# Nanobody against a copper chaperone: what each replacement did at the interface

Target, cytochrome c oxidase copper chaperone (Agaricomycotina): MSVVAKAGAPAAESCPMPAKNPLNPQGLKPCCACPQTKSERDDCFLRYDPSEAPSKCADVLQKHIACMRSYGFDV

Starting binder, a nanobody (VHH): QVQLVESGGGLVQPGGSLRLSCAASGFTLDDYVMYWVRQAPGKGPEWLSHMISSDDRTKYTDSVKGRFTISRDNAKNTLYLQMNSLKPDDTAVYYCVALHLFHPELKYWGQGTQVTVSS

Computed backbone of the complex, before any changes:
Amino acid sequence: MSVVAKAGAPAAESCPMPAKNPLNPQGLKPCCACPQTKSERDDCFLRYDPSEAPSKCADVLQKHIACMRSYGFDV
Amino acid sequence: QVQLVESGGGLVQPGGSLRLSCAASGFTLDDYVMYWVRQAPGKGPEWLSHMISSDDRTKYTDSVKGRFTISRDNAKNTLYLQMNSLKPDDTAVYYCVALHLFHPELKYWGQGTQVTVSS
């Protein structure tokens, strides 16, 4: 799976303010933090229909949420 | 207020084509998985296709693969389903469905648009 972000994302997404906090000292953008768990989440949601995805993907989603929260993102 | 409005349905002969639209308001498509689902008379809902908004990857059920194409236009905040080589078995109400990628228990359904394939 490619993790390359699309060109032409909305201006707010393409240039989010870098977080100035100790959890994200590098200033990673939300779209670029946690690429491995994002890929695993997206792969799972691609696999299942809307009736199954919430339950089948709960674990991979929680891993991605935990990783995002470790950078201080409010997800 | 989240709203999904489908349009573009109608009566078409076998072998014909239709393009369905799903206009979204109250959110941007970027945080969602977008689905097309149909319900034929006397049957349960059938998932047809979906698109992961972050990278535009798509999946199709086998019965429509090669005939139907899901796409979107972010500037218009609209999802599309191009349906080619239509068959009588494709007759159904077609719905778009949005599932939030961080809160997937929250599902939003459109009102549906009727597609009838008959000679």
């Amino acid at each position: 799976m490619s993790v390359v972000a699309k060109a032409g994302a909305p201006a707010a997404e393409s240039c989010p303010m870098p977080a100035k906090n100790p959890l994200n000292p590098q200033g990673l953008k939300p779209c670029c933090a946690c690429p491995q768990t994002k890929s695993e989440r997206d792969d799972c949601f691609l696999r299942y229909d809307p009736s199954e995805a919430p339950s089948k993907c709960a674990d991979v989603l929680q891993k991605h949420i935990a990783c995002m929260r470790s950078y201080g993102f409010d997800v | 207020q989240v709203q999904l409005v489908e349009s573009g349905g109608g009566l078409v002969q076998p072998g014909g084509s239709l393009r369905l639209s799903c206009a979204a308001s109250g959110f941007t498509l970027d945080d969602y998985v977008m689905y097309w689902v149909r319900q034929a008379p006397g049957k349960g809902p059938e998932w047809l296709s979906h698109m992961i908004s972050s990278d535009d990857r798509t999946k199709y059920t086998d019965s429509v693969k090669g005939r139907f194409t899901i796409s979107r236009d972010n500037a218009k905040n609209t999802l599309y389903l191009q349906m080619n080589s239509l068959k009588p078995d494709d007759t159904a109400v077609y719905y778009c469905v949005a599932l939030h990628l961080f809160h997937p228990e929250l599902k939003y359904w459109g009102q549906g648009t009727q597609v009838t394939v008959s000679s």

The target is a small protein that helps deliver copper to cytochrome c oxidase. The surface in play combines a helical stretch from Lys38 to Arg47, a loop at Tyr48, Asp49 and Pro50, a second helical stretch from Ala53 to Met68, and Val75 at the far end. It offers greasy patches (Phe45, Leu46, Pro54, Leu61, Ile65) beside charged residues (Lys38, Arg41, Asp42, Asp43). Residues are numbered straight along each chain, not by an antibody scheme.

In the starting pose, the binder's CDR3 covered the greasy part: Leu99 and Leu101 lay on Phe45, Phe102 on His64, Ile65 and Val75, and Pro104 on Phe45, Pro54 and Leu61. CDR2 handled the first helical stretch, with Arg57 in a salt bridge to Asp43. Tyr35 and the framework's Trp47 sat against Asp49 and Pro50.

Nothing here was tested at the bench: the structures and the effects on binding are all computed predictions. Each step below is compared with the baseline, meaning the best design up to that point.

## H50Y/R57Y

The binder bearing H50Y/R57Y was predicted to engage the target far less tightly than the baseline did. Both positions are in CDR2. In the baseline, His50 hydrogen-bonded to the backbone of the target's Phe45 and Leu46, while Arg57 paired with Asp43 and rested on Leu46. The variant's pose was too uncertain to read new contacts from. A likely factor is charge, since tyrosine cannot replace arginine's salt bridge to an aspartate. The baseline stayed as it was.

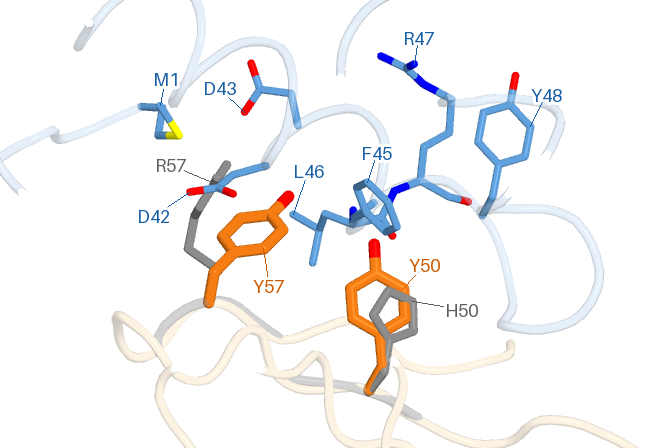
Close-up of H50Y/R57Y laid onto the earlier design's pose, with the old side chains in gray, the new ones in orange and target residues, including Asp43, Phe45 and Leu46, in blue. These views use one predicted model apiece and draw its polar contacts as dashes; some don't hold up in repeat predictions, and the text doesn't count them.

## S53E/D55P

What S53E/D55P did, basically, was leave predicted binding about as it was. These are CDR2 positions too. Ser53 had no steady partner, and Asp55 sat near the target's Asp42, a mildly unfavorable pairing of like charges. Glu53 came only marginally within reach of Lys38, and Pro55 touched nothing steadily. Nearby, the binder's Ser54 lost its hydrogen bond to Asp42. Perhaps easing the repulsion and losing that bond roughly cancelled out. The baseline did not change.

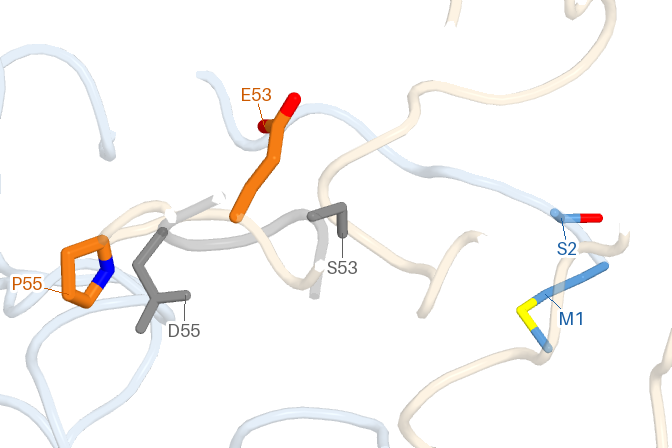
Close-up of S53E/D55P, with the target's Met1 and Ser2 drawn.

## L99F/P104L

Swapped into the baseline, the L99F/P104L change was predicted to impair binding to the target severely. Both residues belong to CDR3 and sat on greasy target surface: Leu99 against Phe45 and Pro54, Pro104 against Phe45, Pro54 and Leu61. No reliable pose came back for the variant, so its contacts cannot be compared. Both new side chains are hydrophobic, so lost greasiness is not the explanation; a poorer fit of the new shapes is possible. The baseline was kept.

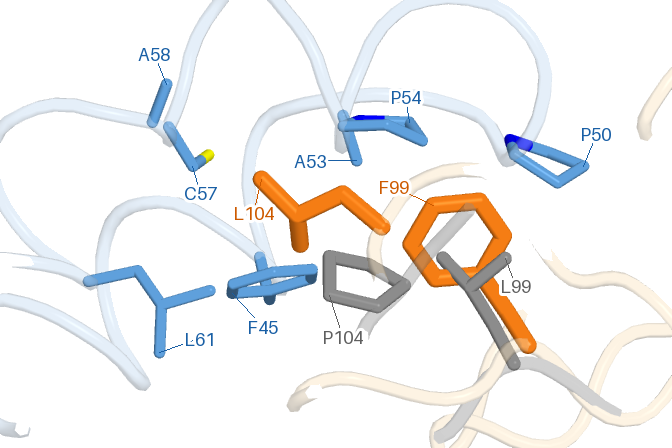
Close-up of L99F/P104L laid onto the earlier design's pose, with the target's Phe45, Pro50, Pro54 and Leu61 among the residues drawn.

## S53D/R57K/L99Q/H103R

Record for S53D/R57K/L99Q/H103R. Predicted outcome: gain of affinity. In CDR2, Asp53 formed a salt bridge with the target's Lys38, although it also sat near the like-charged Asp42. Lys57 kept arginine's salt bridge to Asp43 and its contact with Leu46. In CDR3, Gln99 gave up Phe45 and Pro54 for Pro50, where it also hydrogen-bonded to the backbone. Position 103 had no steady contact before or after.

There were costs: Tyr35 let go of Asp49, His50 of the Phe45 backbone, and Ser54 of Asp42. The new salt bridge and the new hydrogen bond plausibly outweighed them, but four replacements came together and none can be credited alone. This variant became the new baseline.

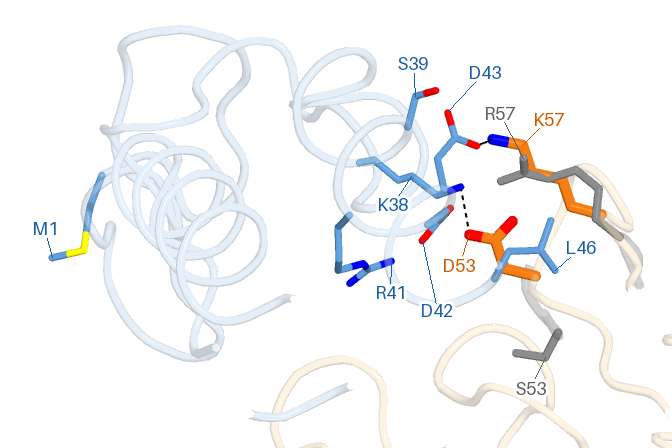
Close-up of the S53D and R57K replacements, with the target's Lys38, Asp42, Asp43 and Leu46 among the residues drawn.

## H50Y/F102Y

One would expect the H50Y/F102Y variant, compared with the baseline, to bind the target much more weakly. In CDR2, Tyr50 exchanged His50's contacts at Leu46 for hydrogen bonds to the backbone of Phe45 and Tyr48, plus packing on Pro50. In CDR3, Tyr102 kept His64, Ile65 and Val75, and gained Leu61 and a hydrogen bond to His64, but left Met68.

The damage showed elsewhere: Gln99 lost both its contacts at Pro50, and Pro104 came away from Phe45. The bulkier Tyr50, now on Pro50 itself, may have displaced Gln99. The baseline carried on unchanged.

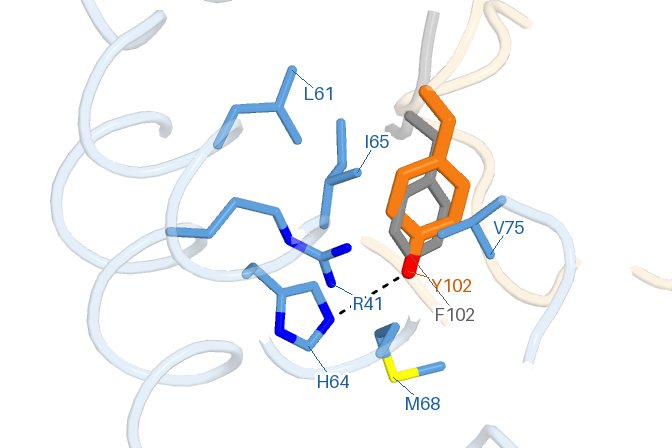
Close-up of the F102Y replacement, with the target's His64, Ile65, Met68 and Val75 among the residues drawn.

## I52V/D53Y/K59L/P104I

According to the prediction, the I52V/D53Y/K59L/P104I variant bound the target about as well as the baseline. Three of the replacements fall in CDR2. Val52 kept Asp42 but not Leu46, Tyr53 had no steady contact where Asp53 had bridged to Lys38, and Leu59 stayed on Leu46 without lysine's hydrogen bond to the Arg47 backbone. In CDR3, Ile104 touched only Pro54, whereas Pro104 had also covered Phe45 and Leu61.

Tyr35 made up some ground, with hydrogen bonds to the backbone of Phe45 and Tyr48 and renewed contact with Asp49. Those gains may have offset the losses. The baseline was retained.

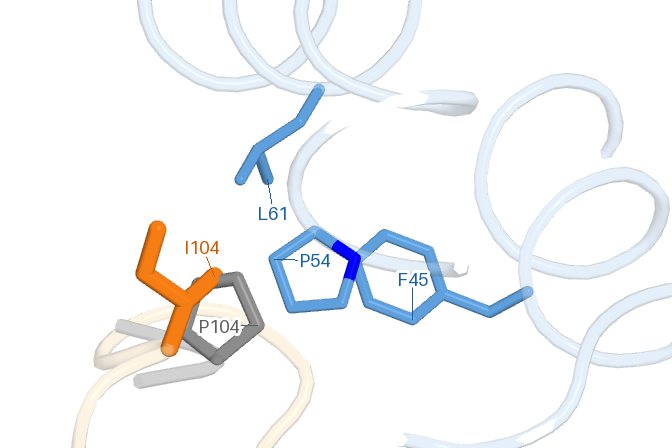
Close-up of the P104I replacement, with the target's Phe45, Pro54 and Leu61 drawn.

## D53E/F102Y

The binder bearing D53E/F102Y was predicted to engage the target about as tightly as the baseline did. Glu53 in CDR2 reproduced what Asp53 had done: a salt bridge to the target's Lys38, with Asp42 uncomfortably near. In CDR3, Tyr102 held His64, Ile65 and Val75 and added a hydrogen bond to His64, while losing Met68. Both new side chains preserve the main character of the old ones, acidic in one case and aromatic in the other, which fits the small effect. The baseline was not replaced.

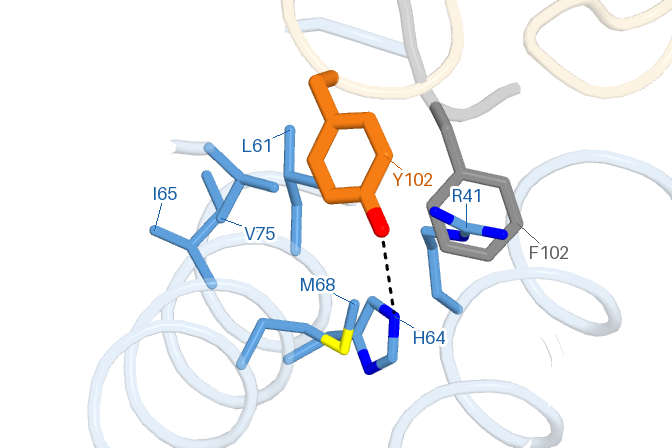
Close-up of the F102Y replacement in the D53E/F102Y variant, with the target's Leu61, His64, Ile65 and Val75 among the residues drawn.

## F102I/P104I

What F102I/P104I did, basically, was sharply reduce predicted binding. Both are CDR3 positions. Ile102 still reached Ile65 and Val75 but not His64 or Met68, and Ile104 kept only Pro54. Gln99 also lost its contacts at Pro50. P104I had already appeared in a variant that held level, so suspicion falls on F102I: isoleucine is smaller than phenylalanine and has no aromatic ring to lay on this patch. The pairing itself could still matter. The baseline stood.

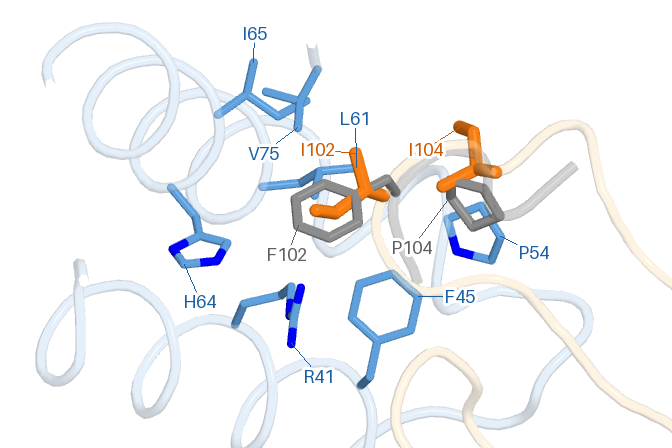
Close-up of F102I/P104I, with the target's Phe45, Pro54, His64, Ile65 and Val75 among the residues drawn.

## L101P/F102L

Swapped into the baseline, the L101P/F102L change was predicted to impair binding to the target badly. In CDR3, Leu101 had lain across Arg41 and Phe45; Pro101 only grazed them, along with Leu61. Leu102 kept Val75 but lost His64, Ile65 and Met68. Lys59 picked up a hydrogen bond to the Leu46 backbone, small compensation for so much lost hydrophobic contact. The two replacements cannot be separated here. The baseline remained in place.

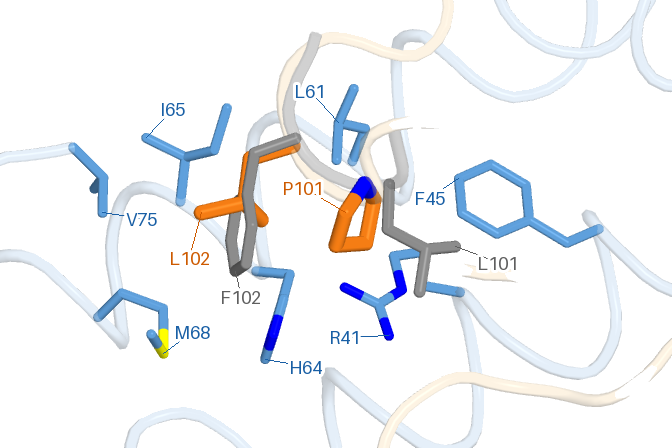
Close-up of L101P/F102L, with the target's Arg41, Phe45, His64, Ile65 and Val75 among the residues drawn.

## K57A/K59Y

Record for K57A/K59Y. Predicted outcome: a large loss of affinity. In CDR2, Lys57 had bridged to the target's Asp43 and covered Leu46, while Lys59 lay on Leu46 and hydrogen-bonded to the Arg47 backbone. The variant gave no dependable pose, so what replaced those contacts is unknown. Alanine has neither the charge nor the length to stand in for Lys57, which probably contributed. The baseline was left alone.

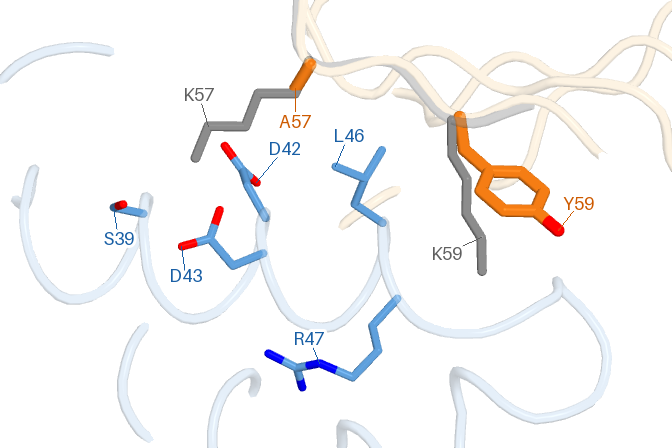
Close-up of K57A/K59Y laid onto the earlier design's pose, with the target's Asp42, Asp43, Leu46 and Arg47 among the residues drawn.

## K57R/F102Y

One would expect the K57R/F102Y variant, compared with the baseline, to bind the target more weakly. Arg57, in CDR2, kept the salt bridge to Asp43 and the contact with Leu46. Tyr102, in CDR3, again traded Met68 for a hydrogen bond to His64. Two hydrogen bonds returned, from His50 to the Phe45 backbone and from Ser54 to Asp42, but Asp53 lost its salt bridge to Lys38. That lost charge pairing may be the reason, though the contacts do not settle it. The baseline went forward as before.

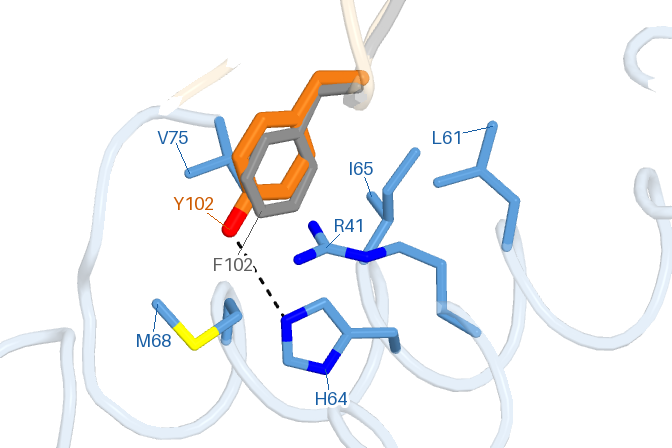
Close-up of the F102Y replacement in the K57R/F102Y variant, with the target's Arg41, His64, Ile65 and Val75 among the residues drawn.

## Y35F/D53S/K57Y/F102N

According to the prediction, the Y35F/D53S/K57Y/F102N variant bound the target far worse than the baseline. Phe35, in CDR1, kept Pro50. In CDR2, Ser53 lost the salt bridge to Lys38, and Tyr57 held Leu46 but not the bridge to Asp43. In CDR3, Asn102 left the whole patch of His64, Ile65, Met68 and Val75 for a hydrogen bond to Arg41. Losing two salt bridges and an aromatic anchor together plausibly explains the size of the drop, without dividing the blame. The baseline held.

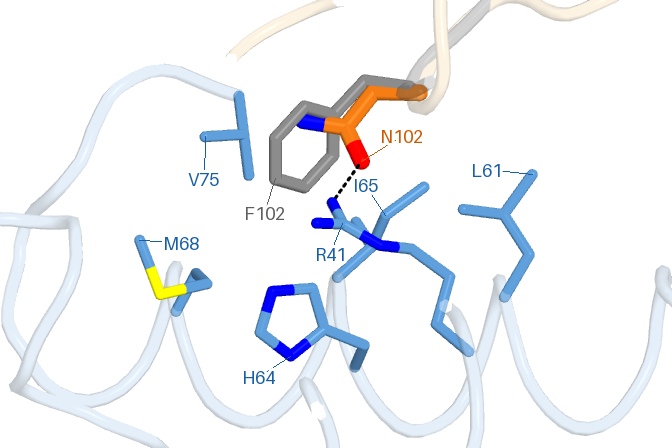
Close-up of the F102N replacement, with the target's Arg41, His64, Ile65, Met68 and Val75 among the residues drawn.

## L101I/K107R

The binder bearing L101I/K107R was predicted to engage the target far less tightly than the baseline did. Both positions are in CDR3. Ile101 stayed on Arg41 but came off Phe45. Arg107 gained a hydrogen bond to the Pro50 backbone, where Lys107 had made only slight contact. Val33 also lost Phe45, and Gln99 no longer packed on Pro50, though His50 regained the Phe45 backbone. Reduced hydrophobic cover over Phe45 is a reasonable suspect. The baseline was unchanged.

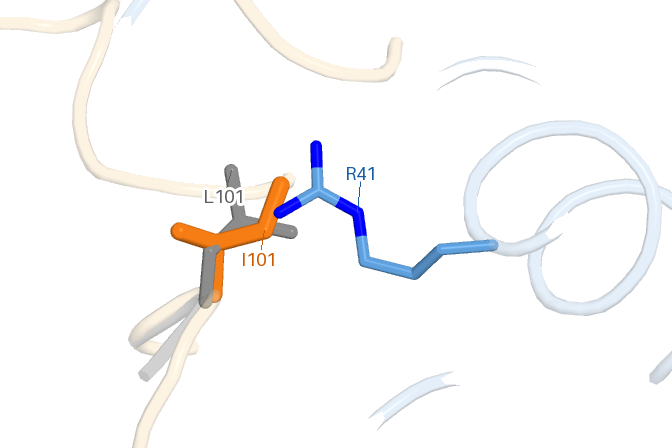
Close-up of the L101I replacement, with the old binder laid onto the new pose and the target's Arg41 drawn.

## S54D/K107V

What S54D/K107V did, basically, was boost predicted binding. Asp54 in CDR2 made no steady contact, just like Ser54 before it. In CDR3, Val107 settled on the target's Pro50, which Lys107 had hardly met. A small greasy side chain suits a proline surface better than a charged one, so K107V offers the more visible explanation, but the two were never tried apart. This variant became the new baseline.

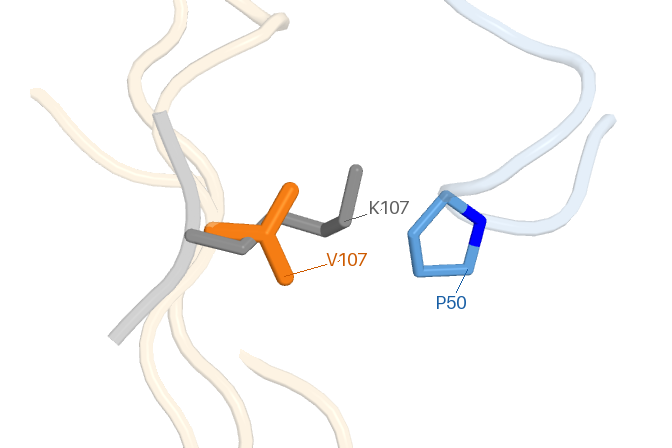
Close-up of the K107V replacement, with the target's Pro50 drawn.

## D53S/Q99L

Swapped into the baseline, the D53S/Q99L change was predicted to impair binding to the target. Ser53, in CDR2, made only faint contact with Lys38 and Asp42, and the salt bridge was gone. In CDR3, Leu99 gained Phe45 and stayed on Pro50 but could not keep glutamine's hydrogen bond to the backbone there. Lys57 switched its salt bridge from Asp42 to Asp43, and Lys59 gained Leu46. The lost polar contacts probably counted for more than the added greasy one. The baseline was kept.

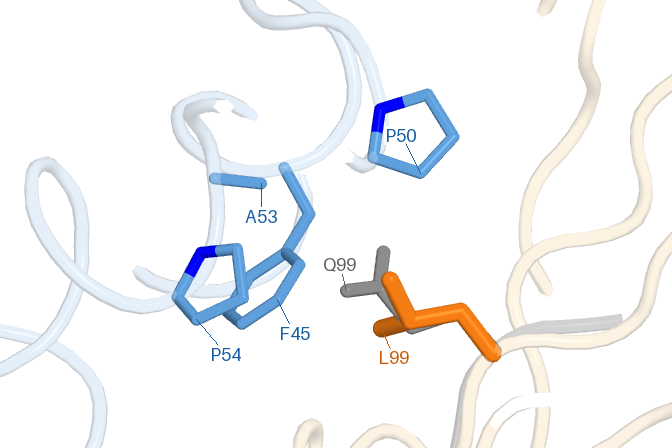
Close-up of the Q99L replacement, with the target's Phe45, Pro50, Ala53 and Pro54 drawn.

## I52N/P104L

Record for I52N/P104L. Predicted outcome: a large loss of affinity. Ile52, in CDR2, had packed on the target's Asp42 and Leu46, and Pro104, in CDR3, on Phe45, Pro54 and Leu61. The variant's pose was not clear enough to show what either new residue did. Placing polar asparagine next to Leu46 is a plausible handicap, but P104L may have contributed as much. The baseline stayed put.

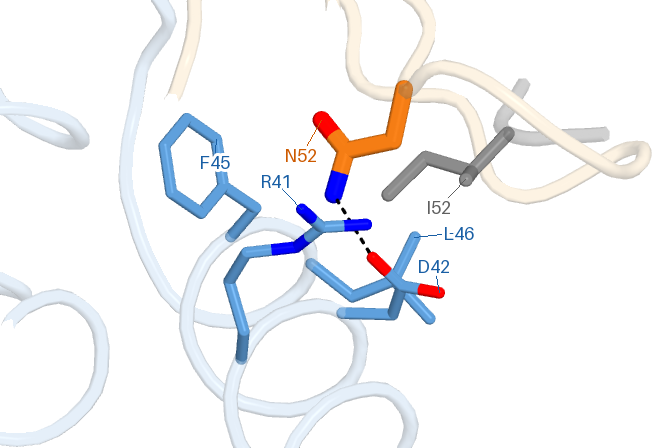
Close-up of the I52N replacement, with the target's Arg41, Asp42, Phe45 and Leu46 drawn.

## L101F/F102L

One would expect the L101F/F102L variant, compared with the baseline, to bind the target much more weakly. Phe101, in CDR3, kept Arg41 but lost Phe45. Its neighbor Leu102 held Ile65 and Met68 and lost His64 and Val75. Ile52 gained Phe45 in partial return. Although both replacements are hydrophobic, the aromatic side chain now sat at 101 instead of 102, and the overall contact shrank. The baseline was not altered.

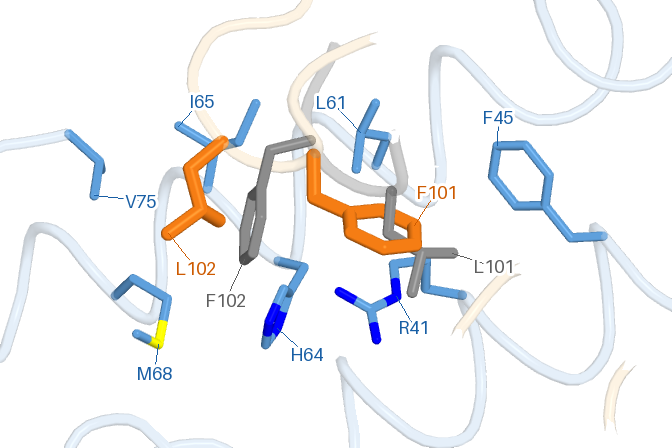
Close-up of L101F/F102L, with the target's Arg41, Phe45, His64, Ile65 and Val75 among the residues drawn.

## Y35F/H50S

According to the prediction, the Y35F/H50S variant bound the target better than the baseline. Phe35, in CDR1, stayed on Pro50 just as Tyr35 had. Ser50, in CDR2, barely met Leu46, giving up histidine's packing and its backbone hydrogen bond. The gains were at neighboring residues: Lys57 bridged to Asp43 instead of Asp42, hydrogen-bonded to Ser39 and was no longer crowded by Lys38, while Gln99 added Phe45. Smaller Ser50 may have left room for this rearrangement. The variant became the last baseline.

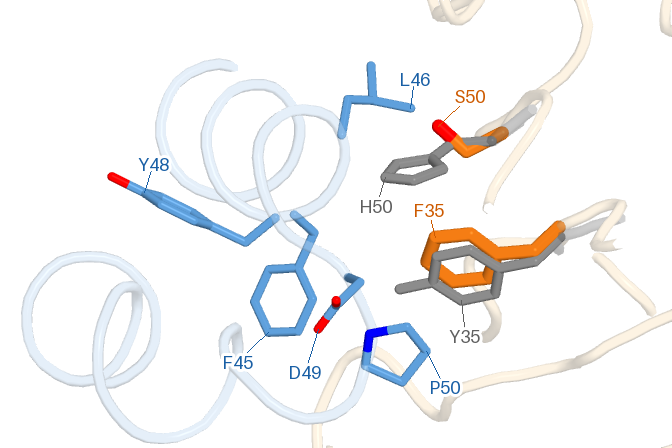
Close-up of Y35F/H50S, with the target's Phe45, Leu46, Tyr48, Asp49 and Pro50 drawn.

## The design that came out on top

The best design overall was the one carrying Y35F/H50S on top of the two earlier gains, and it was predicted to bind far better than the starting binder: QVQLVESGGGLVQPGGSLRLSCAASGFTLDDYVMFWVRQAPGKGPEWLSSMIDDDDKTKYTDSVKGRFTISRDNAKNTLYLQMNSLKPDDTAVYYCVAQHLFRPELVYWGQGTQVTVSS

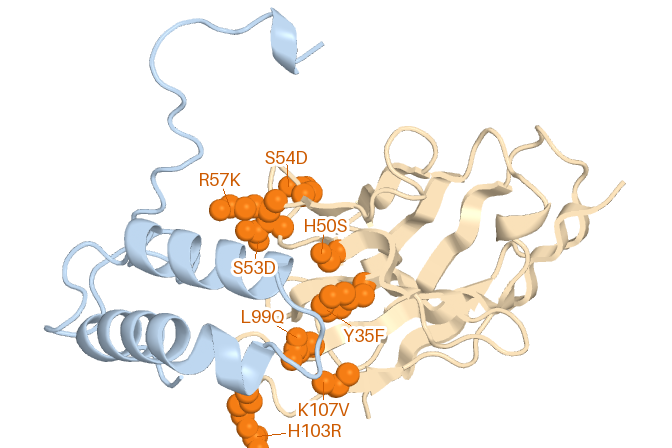
The whole final complex, with the target in pale blue, the binder in pale orange and the side chains that differ from the start shown as orange spheres.

## What this target wants from a binder

The predictions favor an aromatic side chain at binder position 102, over the target's His64, Ile65 and Val75. Phenylalanine was kept throughout; tyrosine held level in one pairing and fell behind in two others. Every variant with isoleucine, leucine or asparagine there did far worse, always with other replacements alongside. Leucine at 101, across Arg41 and Phe45, looks similarly hard to replace: proline, isoleucine and phenylalanine all came with large predicted losses, though never alone.

At 57, a positive charge facing Asp42 and Asp43 is favored. Lysine has a tentative edge over arginine, and variants with tyrosine or alanine fared far worse. At 53, an acid that can reach Lys38 looks useful, and aspartate and glutamate seem interchangeable, but a variant with tyrosine there also held level, so this is a preference and not a rule.

Around Pro50, the favored set is glutamine at 99 for the backbone hydrogen bond, a small hydrophobic such as valine at 107, and phenylalanine at 35. Position 50 seems best kept small: serine came with a gain, while tyrosine came with a large loss both times. Proline at 104 is the safest choice over Phe45, Pro54 and Leu61, since leucine accompanied two large losses and isoleucine gave mixed results. At 52, a greasy side chain is the cautious pick.

The things to avoid are stripping the charge from 57, shrinking or removing the aromatic at 102, and putting bulk at 50. Most of these lessons come from replacements made together, so single changes would be the natural way to check them.